# A minibinder for a bacterial AMP-activated protein kinase glycogen-binding domain-containing protein

Target sequence: MVSGRRRLAALALAAFAGACAPRATVRAPGQASTQGAPAPTVFAFRGPADAVALRGTMTGWDAVPLEREGDRFVLAISLASGRYEYRFEVRRGAELRIVLPEDAERVDDGFGGENAVLRVP

Starting binder, 71 residues: MRERDEIIEEIRQLRAELDRLAGLPFPYVRLRNELDKNRDLLRDAEDEGFRVEVEIYEEDGRWRYILSLEQ

The two are predicted to dock like this:
Amino acid sequence: MVSGRRRLAALALAAFAGACAPRATVRAPGQASTQGAPAPTVFAFRGPADAVALRGTMTGWDAVPLEREGDRFVLAISLASGRYEYRFEVRRGAELRIVLPEDAERVDDGFGGENAVLRVP
Amino acid sequence: MRERDEIIEEIRQLRAELDRLAGLPFPYVRLRNELDKNRDLLRDAEDEGFRVEVEIYEEDGRWRYILSLEQ
């Protein structure tokens, strides 16, 4: 099929040989808690940015800002067990980018791009 | 929960908003975010028997989109 369409997924997987590459990470609890509040899931971004936000099924796709803490941006959320799709939005100057953690499971977003998948036990 | 006529009208409104957003800075992110906010509408259209085609793509250095309903 010859098409004038282009999808961003291939660019998102481009290899960078940079040792200082920006890095998004997500740390979910290792196991579900049945006592008290669930342990939080931590979304973090380290790298140059003026602002960072989370969007995903857990946010109704609204931007939820991460807070700067030292050399990174962090958001801790208590999430029920389940499967979530998400992405980071990273603003720096005149640029706004979608960023996925390098090691995240990826899924088609249904629109020609990709989202990351988070599974919370 | 949406009726057929309601879906048609809401898709027209969504197209108008996508057209506007495509003309602003960061069009890829804006188009993507707006489509995400309307996933329930798109699902309702599929449930009512429409074939929904949706895609964001780059053509000639510009971000564009497809959003169409077919019976």

The site spans strands and loops of the target, mixing the aromatic Trp61 and Phe111, the hydrophobic Leu96 and Ile98, and the polar Arg87, Glu89, Asp109 and Asn115. The binder lays its second helix across this surface and its first strand beside target Phe111.

All structures and binding effects here are predicted by computation, not measured in a laboratory. Each step substitutes residues in the parent, the best binder so far.

## Step 1: Threonine in place of Glu58

Problem: Will threonine in place of Glu58 make binding worse?

Solution: Yes, predicted binding is worse, so the parent stays. Glu58, in the first strand, has no stable contact with the target, yet the variant cannot be placed reliably. The contacts do not explain the loss.

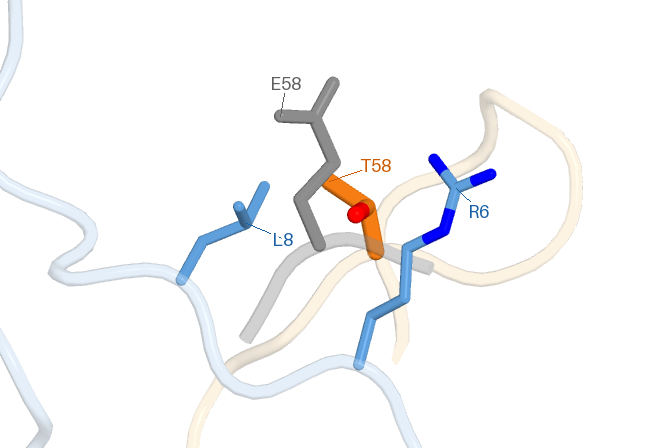
Binder Glu58 (old, gray) and threonine (new, orange) are shown with target Arg6 and Leu8 (blue). Here and below, any dashes link polar atoms that lie close in one sampled model; the text counts only contacts that most of the models share.

## Step 2: Histidine in place of Phe26, arginine in place of Glu55

Problem: What happens with histidine in place of Phe26 and arginine in place of Glu55?

Solution: Predicted binding improves greatly, and both substitutions carry forward. In a binder loop, His26 keeps phenylalanine's packing against target Glu95 and Leu96, and its polar ring adds a hydrogen bond to the target's Ala94 backbone. On the first strand, position 55 trades a salt bridge with target Arg5 for a glancing contact with Phe111. Neither substitution can be credited alone.

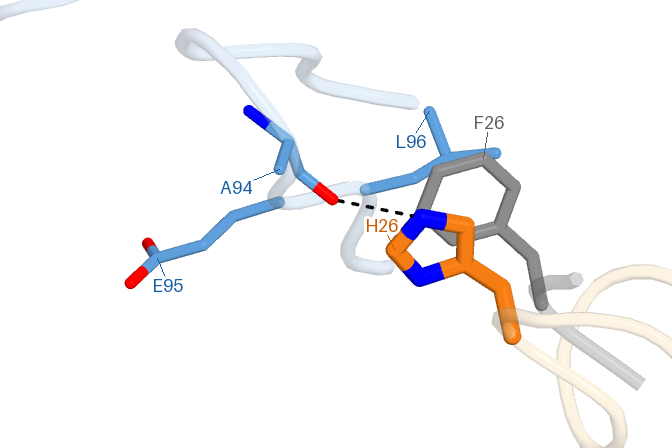
Histidine replaces binder Phe26, shown with target Ala94, Glu95 and Leu96.

## Step 3: Tryptophan in place of Val29

Problem: Tryptophan in place of Val29 would impair recognition. True?

Solution: True, modelled recognition is severely impaired. Val29, on the second helix, rests against target Glu89, Leu96 and Ile98. Tryptophan yields no dependable binding arrangement, probably because its double ring cannot fit.

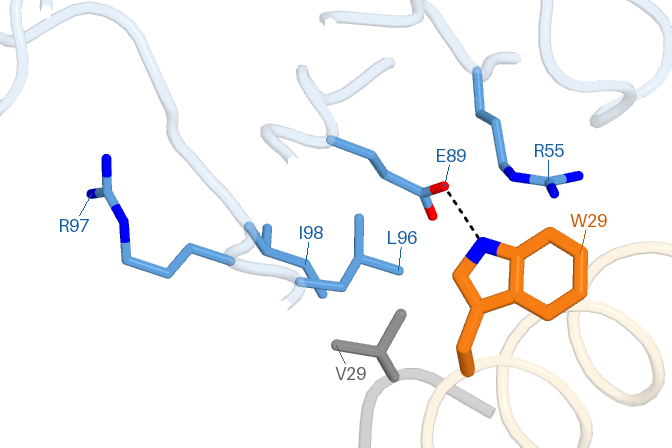
Tryptophan replaces binder Val29, shown with target Glu89, Leu96 and Ile98.

## Step 4: Tyrosines in place of Val29 and Arg32

Problem: How should tyrosines in place of Val29 and Arg32 compare with the parent?

Solution: Binding is expected to be far weaker, and the complex becomes uncertain. In the parent's helix, Val29 covers the hydrophobic patch, while Arg32 forms a salt bridge with target Asp109 and hydrogen bonds to Asn115 and the Glu114 backbone. Tyrosine lacks that charge, but either substitution could be responsible.

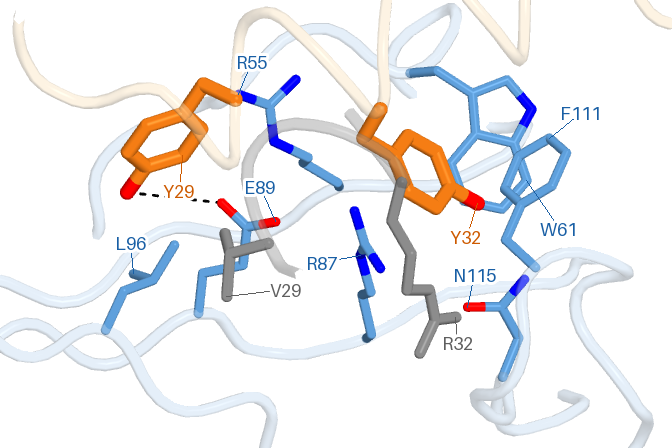
Tyrosines replace binder Val29 and Arg32, shown with target Arg87, Leu96 and Asn115.

## Step 5: Tyrosine in place of Arg39

Problem: What should we expect from tyrosine in place of Arg39?

Solution: Greatly diminished binding is predicted. From the second helix, Arg39 lies against target Trp61 and Phe111 and hydrogen-bonds to the Asp109 backbone. The variant has no convincing fit, suggesting that an aromatic ring cannot replace arginine's flexible reach and charged tip.

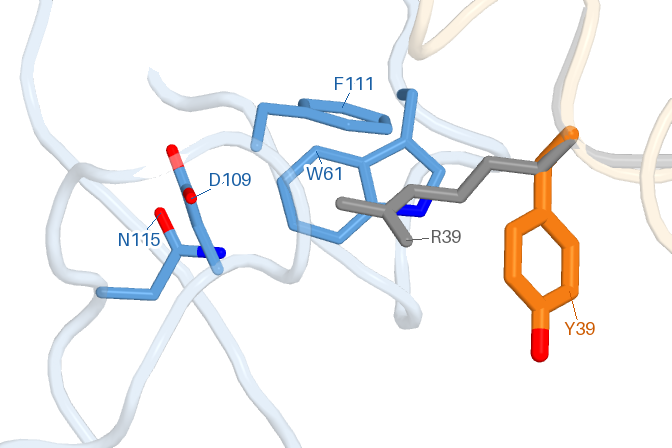
Tyrosine replaces binder Arg39, overlaid on the parent's pose with target Trp61, Asp109 and Phe111.

## Step 6: Aspartate in place of Arg39

Problem: Is aspartate in place of Arg39 going to weaken binding?

Solution: Yes, predicted binding is far worse, again without a reliable placement. Aspartate is probably too short to make arginine's contacts, and its charge may repel target Asp109.

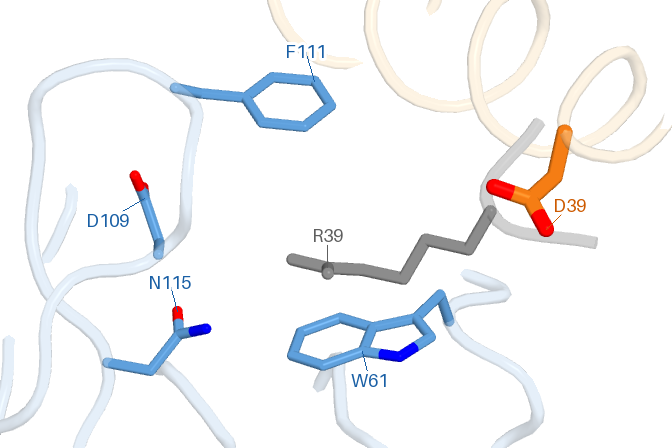
Aspartate replaces binder Arg39, shown with target Trp61, Asp109 and Phe111.

## Step 7: Histidine in place of Arg55

Problem: What happens if we put histidine in place of binder Arg55?

Solution: Computed binding is roughly unchanged, so the parent stays. Arginine only grazes target Phe111, and histidine grazes Phe111 and Gly112, so little seems at stake.

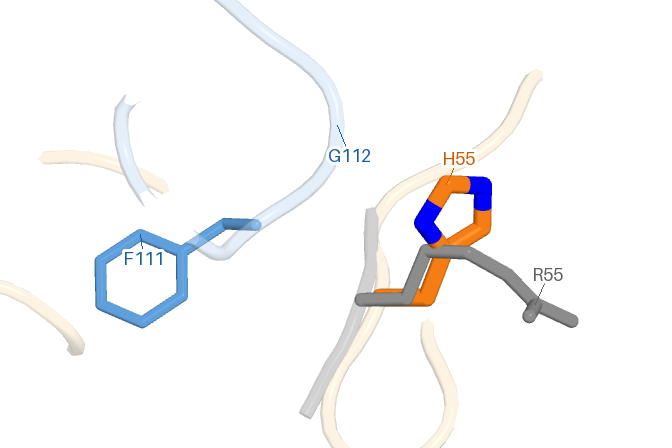
Histidine replaces binder Arg55, shown with target Phe111 and Gly112.

## Step 8: Histidine in place of Asp36

Problem: Histidine in place of Asp36 would impair recognition. True?

Solution: Not true; predicted recognition improves, giving a new parent. Asp36, on the second helix, touches target Trp61 and forms a salt bridge with Arg87. Histidine gives up the bridge but nestles among target Trp61, Arg87, Asp109 and Phe111, hydrogen-bonding to Arg87 and Asn115. Binder Arg32 and Lys37 also gain packing. This broader fit apparently outweighs the lost charge pair.

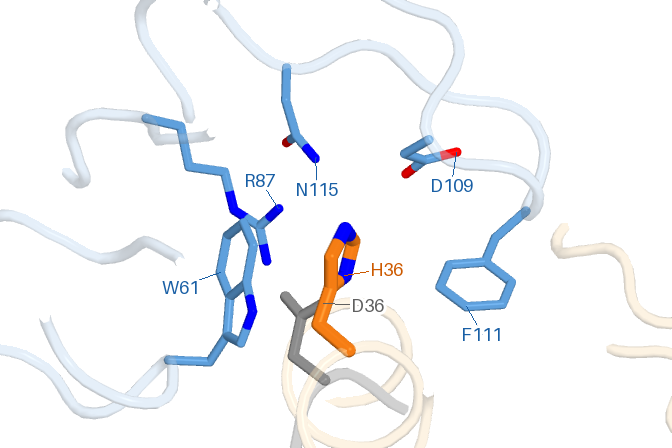
Histidine replaces binder Asp36, shown with target Trp61, Arg87, Phe111 and Asn115.

## Step 9: Leucine in place of Val54

Problem: Relative to the parent, how should leucine in place of Val54 fare?

Solution: Binding is predicted to be badly impaired. Both side chains meet target Phe111 from the first strand, but two hydrogen bonds disappear: binder His36 to target Arg87, and the backbone link from binder Ile56 to target Phe111. The larger leucine may push the partners apart.

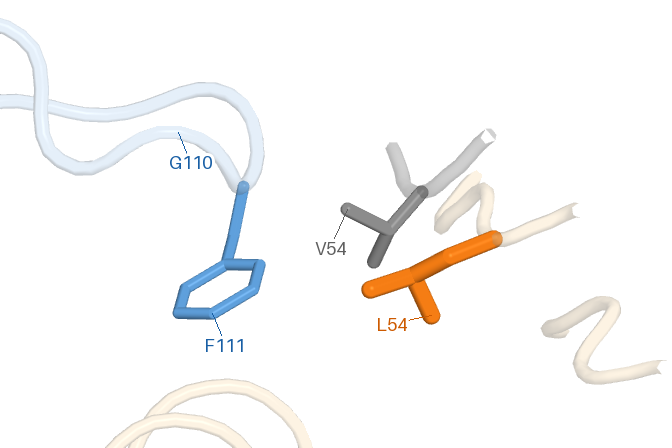
Leucine replaces binder Val54, shown with target Gly110 and Phe111.

## Step 10: Leucine in place of Val29

Problem: What is the expected outcome of leucine in place of Val29?

Solution: Much weaker binding is expected. Leucine still contacts target Leu96 and Ile98, but the same hydrogen bonds from binder His36 and Ile56 vanish. Its different branching may shift the whole binder.

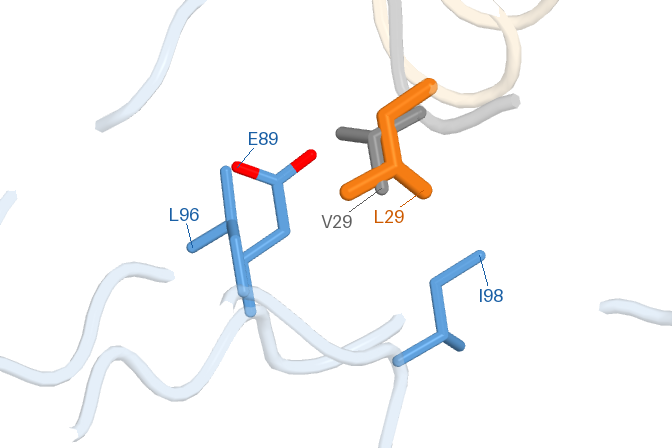
Leucine replaces binder Val29, shown with target Glu89, Leu96 and Ile98.

## Step 11: Glutamine in place of His36, valine in place of Ile66

Problem: Will glutamine in place of His36, with valine in place of Ile66, worsen binding?

Solution: Yes, modelled binding is far worse. Glutamine keeps the hydrogen bonds to target Arg87 and Asn115 but loses histidine's packing against Arg87 and Asp109. Binder Lys37 also leaves target Asp62. Position 66, on the second strand, has no lasting target contact either way, but could affect the fold, so the cause remains open.

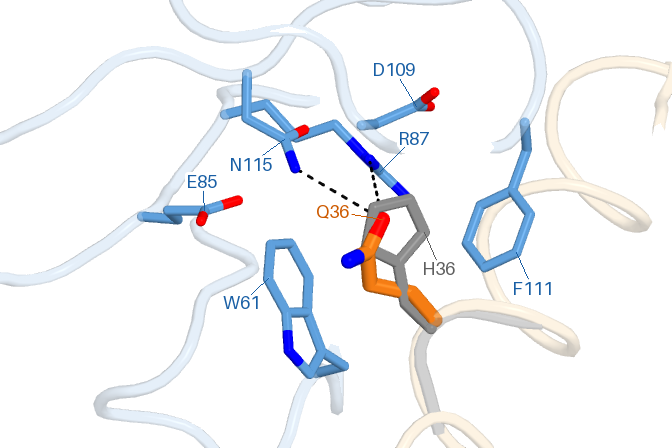
Glutamine replaces binder His36, shown with target Arg87, Asp109 and Asn115.

## Step 12: Phenylalanine in place of His36

Problem: What happens with phenylalanine in place of His36?

Solution: Predicted binding gets much weaker, and no trustworthy complex emerges. Phenylalanine offers a ring but cannot make histidine's hydrogen bonds to target Arg87 and Asn115. This position seems to reward packing and polarity together.

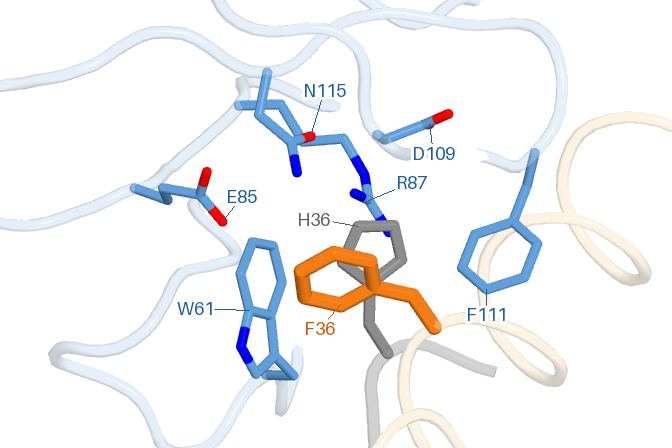
Phenylalanine replaces binder His36, shown with target Trp61, Arg87 and Asn115.

## Step 13: Alanine in place of Val54

Problem: Alanine in place of Val54 would impair recognition. True?

Solution: Not true; computed recognition improves, and this becomes the parent. Alanine still touches target Phe111, and binder Val29 regains contact with target Glu89. Alanine ranks above valine and valine above leucine, suggesting that a smaller side chain lets Phe111 settle more comfortably.

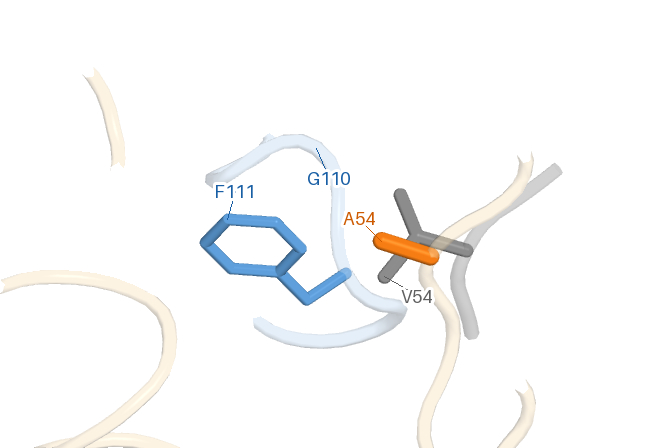
Alanine replaces binder Val54, shown with target Gly110 and Phe111.

## Step 14: Methionine in place of Ile56

Problem: How should methionine in place of Ile56 compare with the parent?

Solution: Binding is predicted to be impaired. Both residues make the backbone hydrogen bond to target Phe111, so the contacts offer no explanation. Isoleucine, branched near the backbone, may support the first strand better.

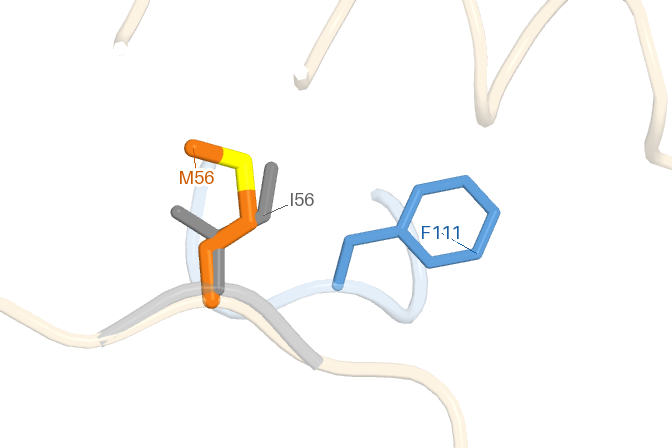
Methionine replaces binder Ile56, shown with target Phe111.

## Step 15: Phenylalanine in place of Tyr28

Problem: What should we expect from phenylalanine in place of Tyr28?

Solution: Sharply diminished binding is predicted. Tyr28, on the second helix, leans on target Ile98, whereas phenylalanine only brushes Gly112 and Gly113. Binder Val29 and His36 also lose packing with target Glu89 and Arg87, respectively. The hydroxyl may help orient the ring.

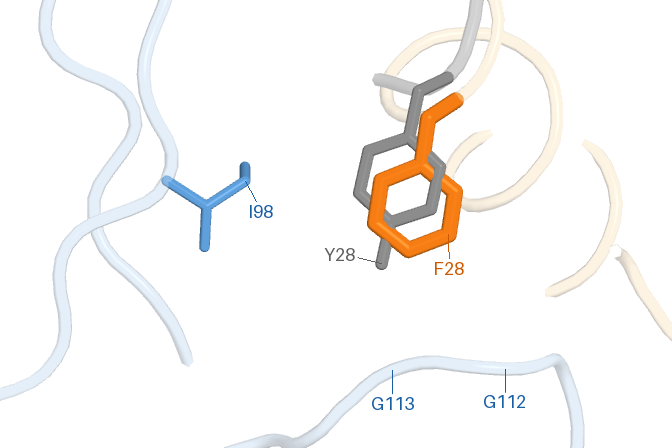
Phenylalanine replaces binder Tyr28, shown with target Ile98, Gly112 and Gly113.

## Step 16: Isoleucine in place of Val29

Problem: Is isoleucine in place of Val29 going to weaken binding?

Solution: No, predicted binding is about equal, and the parent stays. Isoleucine keeps contact with target Leu96 and Ile98 and exchanges Glu89 for Arg97, while binder Arg32 loses target Gly113. Unlike leucine or tryptophan, it shares valine's branching at the beta carbon, which may be what fits here.

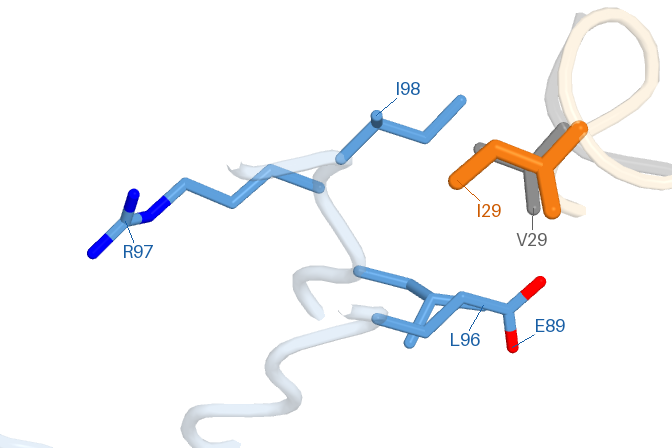
Isoleucine replaces binder Val29, shown with target Leu96, Arg97 and Ile98.

## Step 17: Arginine in place of His26, glutamine in place of Asn33

Problem: What happens with arginine in place of His26 and glutamine in place of Asn33?

Solution: Modelled binding weakens greatly, and the binder's placement becomes doubtful. In the parent, His26 bonds to the target's Ala94 backbone, while Asn33, on the second helix, touches target Arg55 and hydrogen-bonds to Arg87 and Glu89. Longer side chains may overshoot these partners, though the two effects cannot be separated.

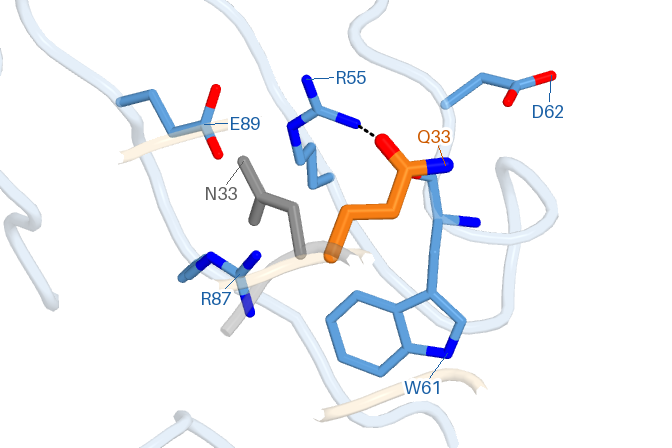
Glutamine replaces binder Asn33, shown with target Arg55, Arg87 and Glu89.

## Step 18: Methionine in place of Arg39

Problem: Methionine in place of Arg39 would impair recognition. True?

Solution: True, predicted recognition suffers heavily. Methionine preserves packing with target Phe111 but loses the Asp109 backbone hydrogen bond and the salt bridge that arginine makes with target Glu85 in this parent. Binder Val29 and His36 lose some packing too. Taken with tyrosine and aspartate, this points to a need for arginine's charged, hydrogen-bonding tip.

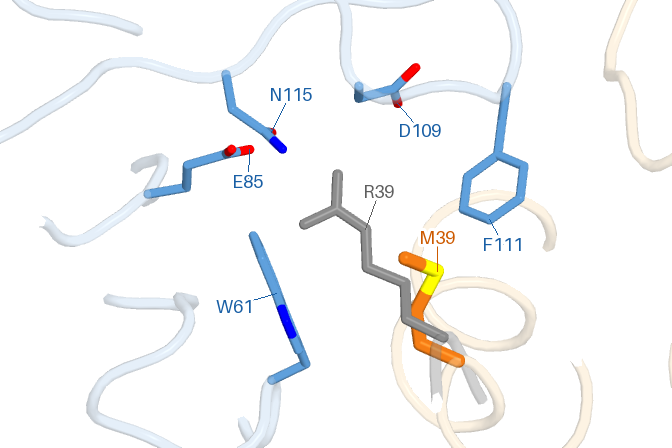
Methionine replaces binder Arg39, shown with target Glu85, Asp109 and Phe111.

## Step 19: Lysine in place of Arg55

Problem: Relative to the parent, how should lysine in place of binder Arg55 fare?

Solution: Binding is expected to be comparable, so the parent stays. Lysine rests more fully against target Phe111 than arginine does, without evident benefit.

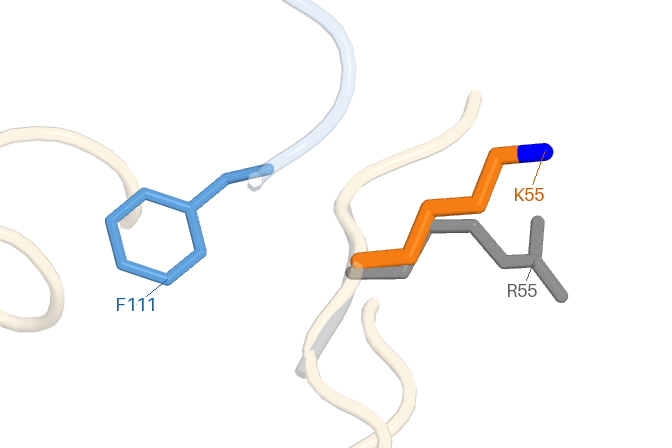
Lysine replaces binder Arg55, shown with target Phe111.

## What this target wants

The best design comes from step 13. It carries His26, His36, Ala54 and Arg55, and is predicted to bind far better than the starting binder.

Final sequence: MRERDEIIEEIRQLRAELDRLAGLPHPYVRLRNELHKNRDLLRDAEDEGFRVEARIYEEDGRWRYILSLEQ

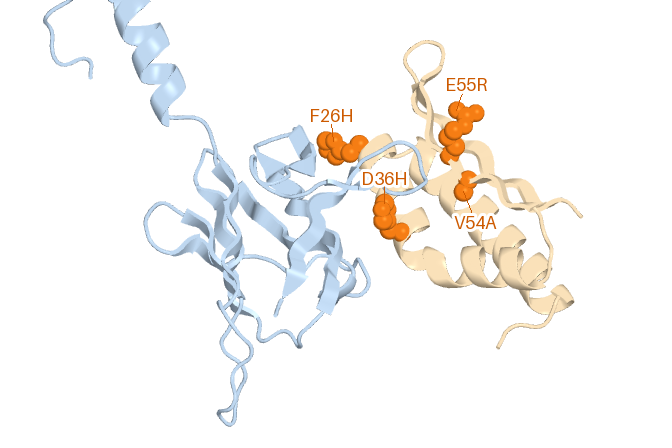
The final complex shows the target in pale blue, the binder in pale orange and the substituted side chains as orange spheres.

The predictions favor a second helix closely matched to the site. Against target Leu96 and Ile98, they prefer valine or isoleucine at binder position 29, with tyrosine beside it at 28. At 36 they favor histidine, which both packs and hydrogen-bonds, and at 39 arginine, which reaches target Glu85, Asp109 and Phe111. Binder Arg32, Asn33 and the loop's His26 supply further polar contacts, although none is tested alone.

Around target Phe111, the favored binder offers Leu35, Leu42, a small alanine at 54 and the backbone of Ile56. Position 55 accepts arginine, histidine or lysine about equally.

In the binder, the predictions argue against leucine or tryptophan at 29, extra bulk at 54, a nonpolar ring at 36, and neutral or acidic residues at 39. They also counsel care with Tyr28, Ile56 and Glu58, where seemingly mild substitutions weaken computed binding.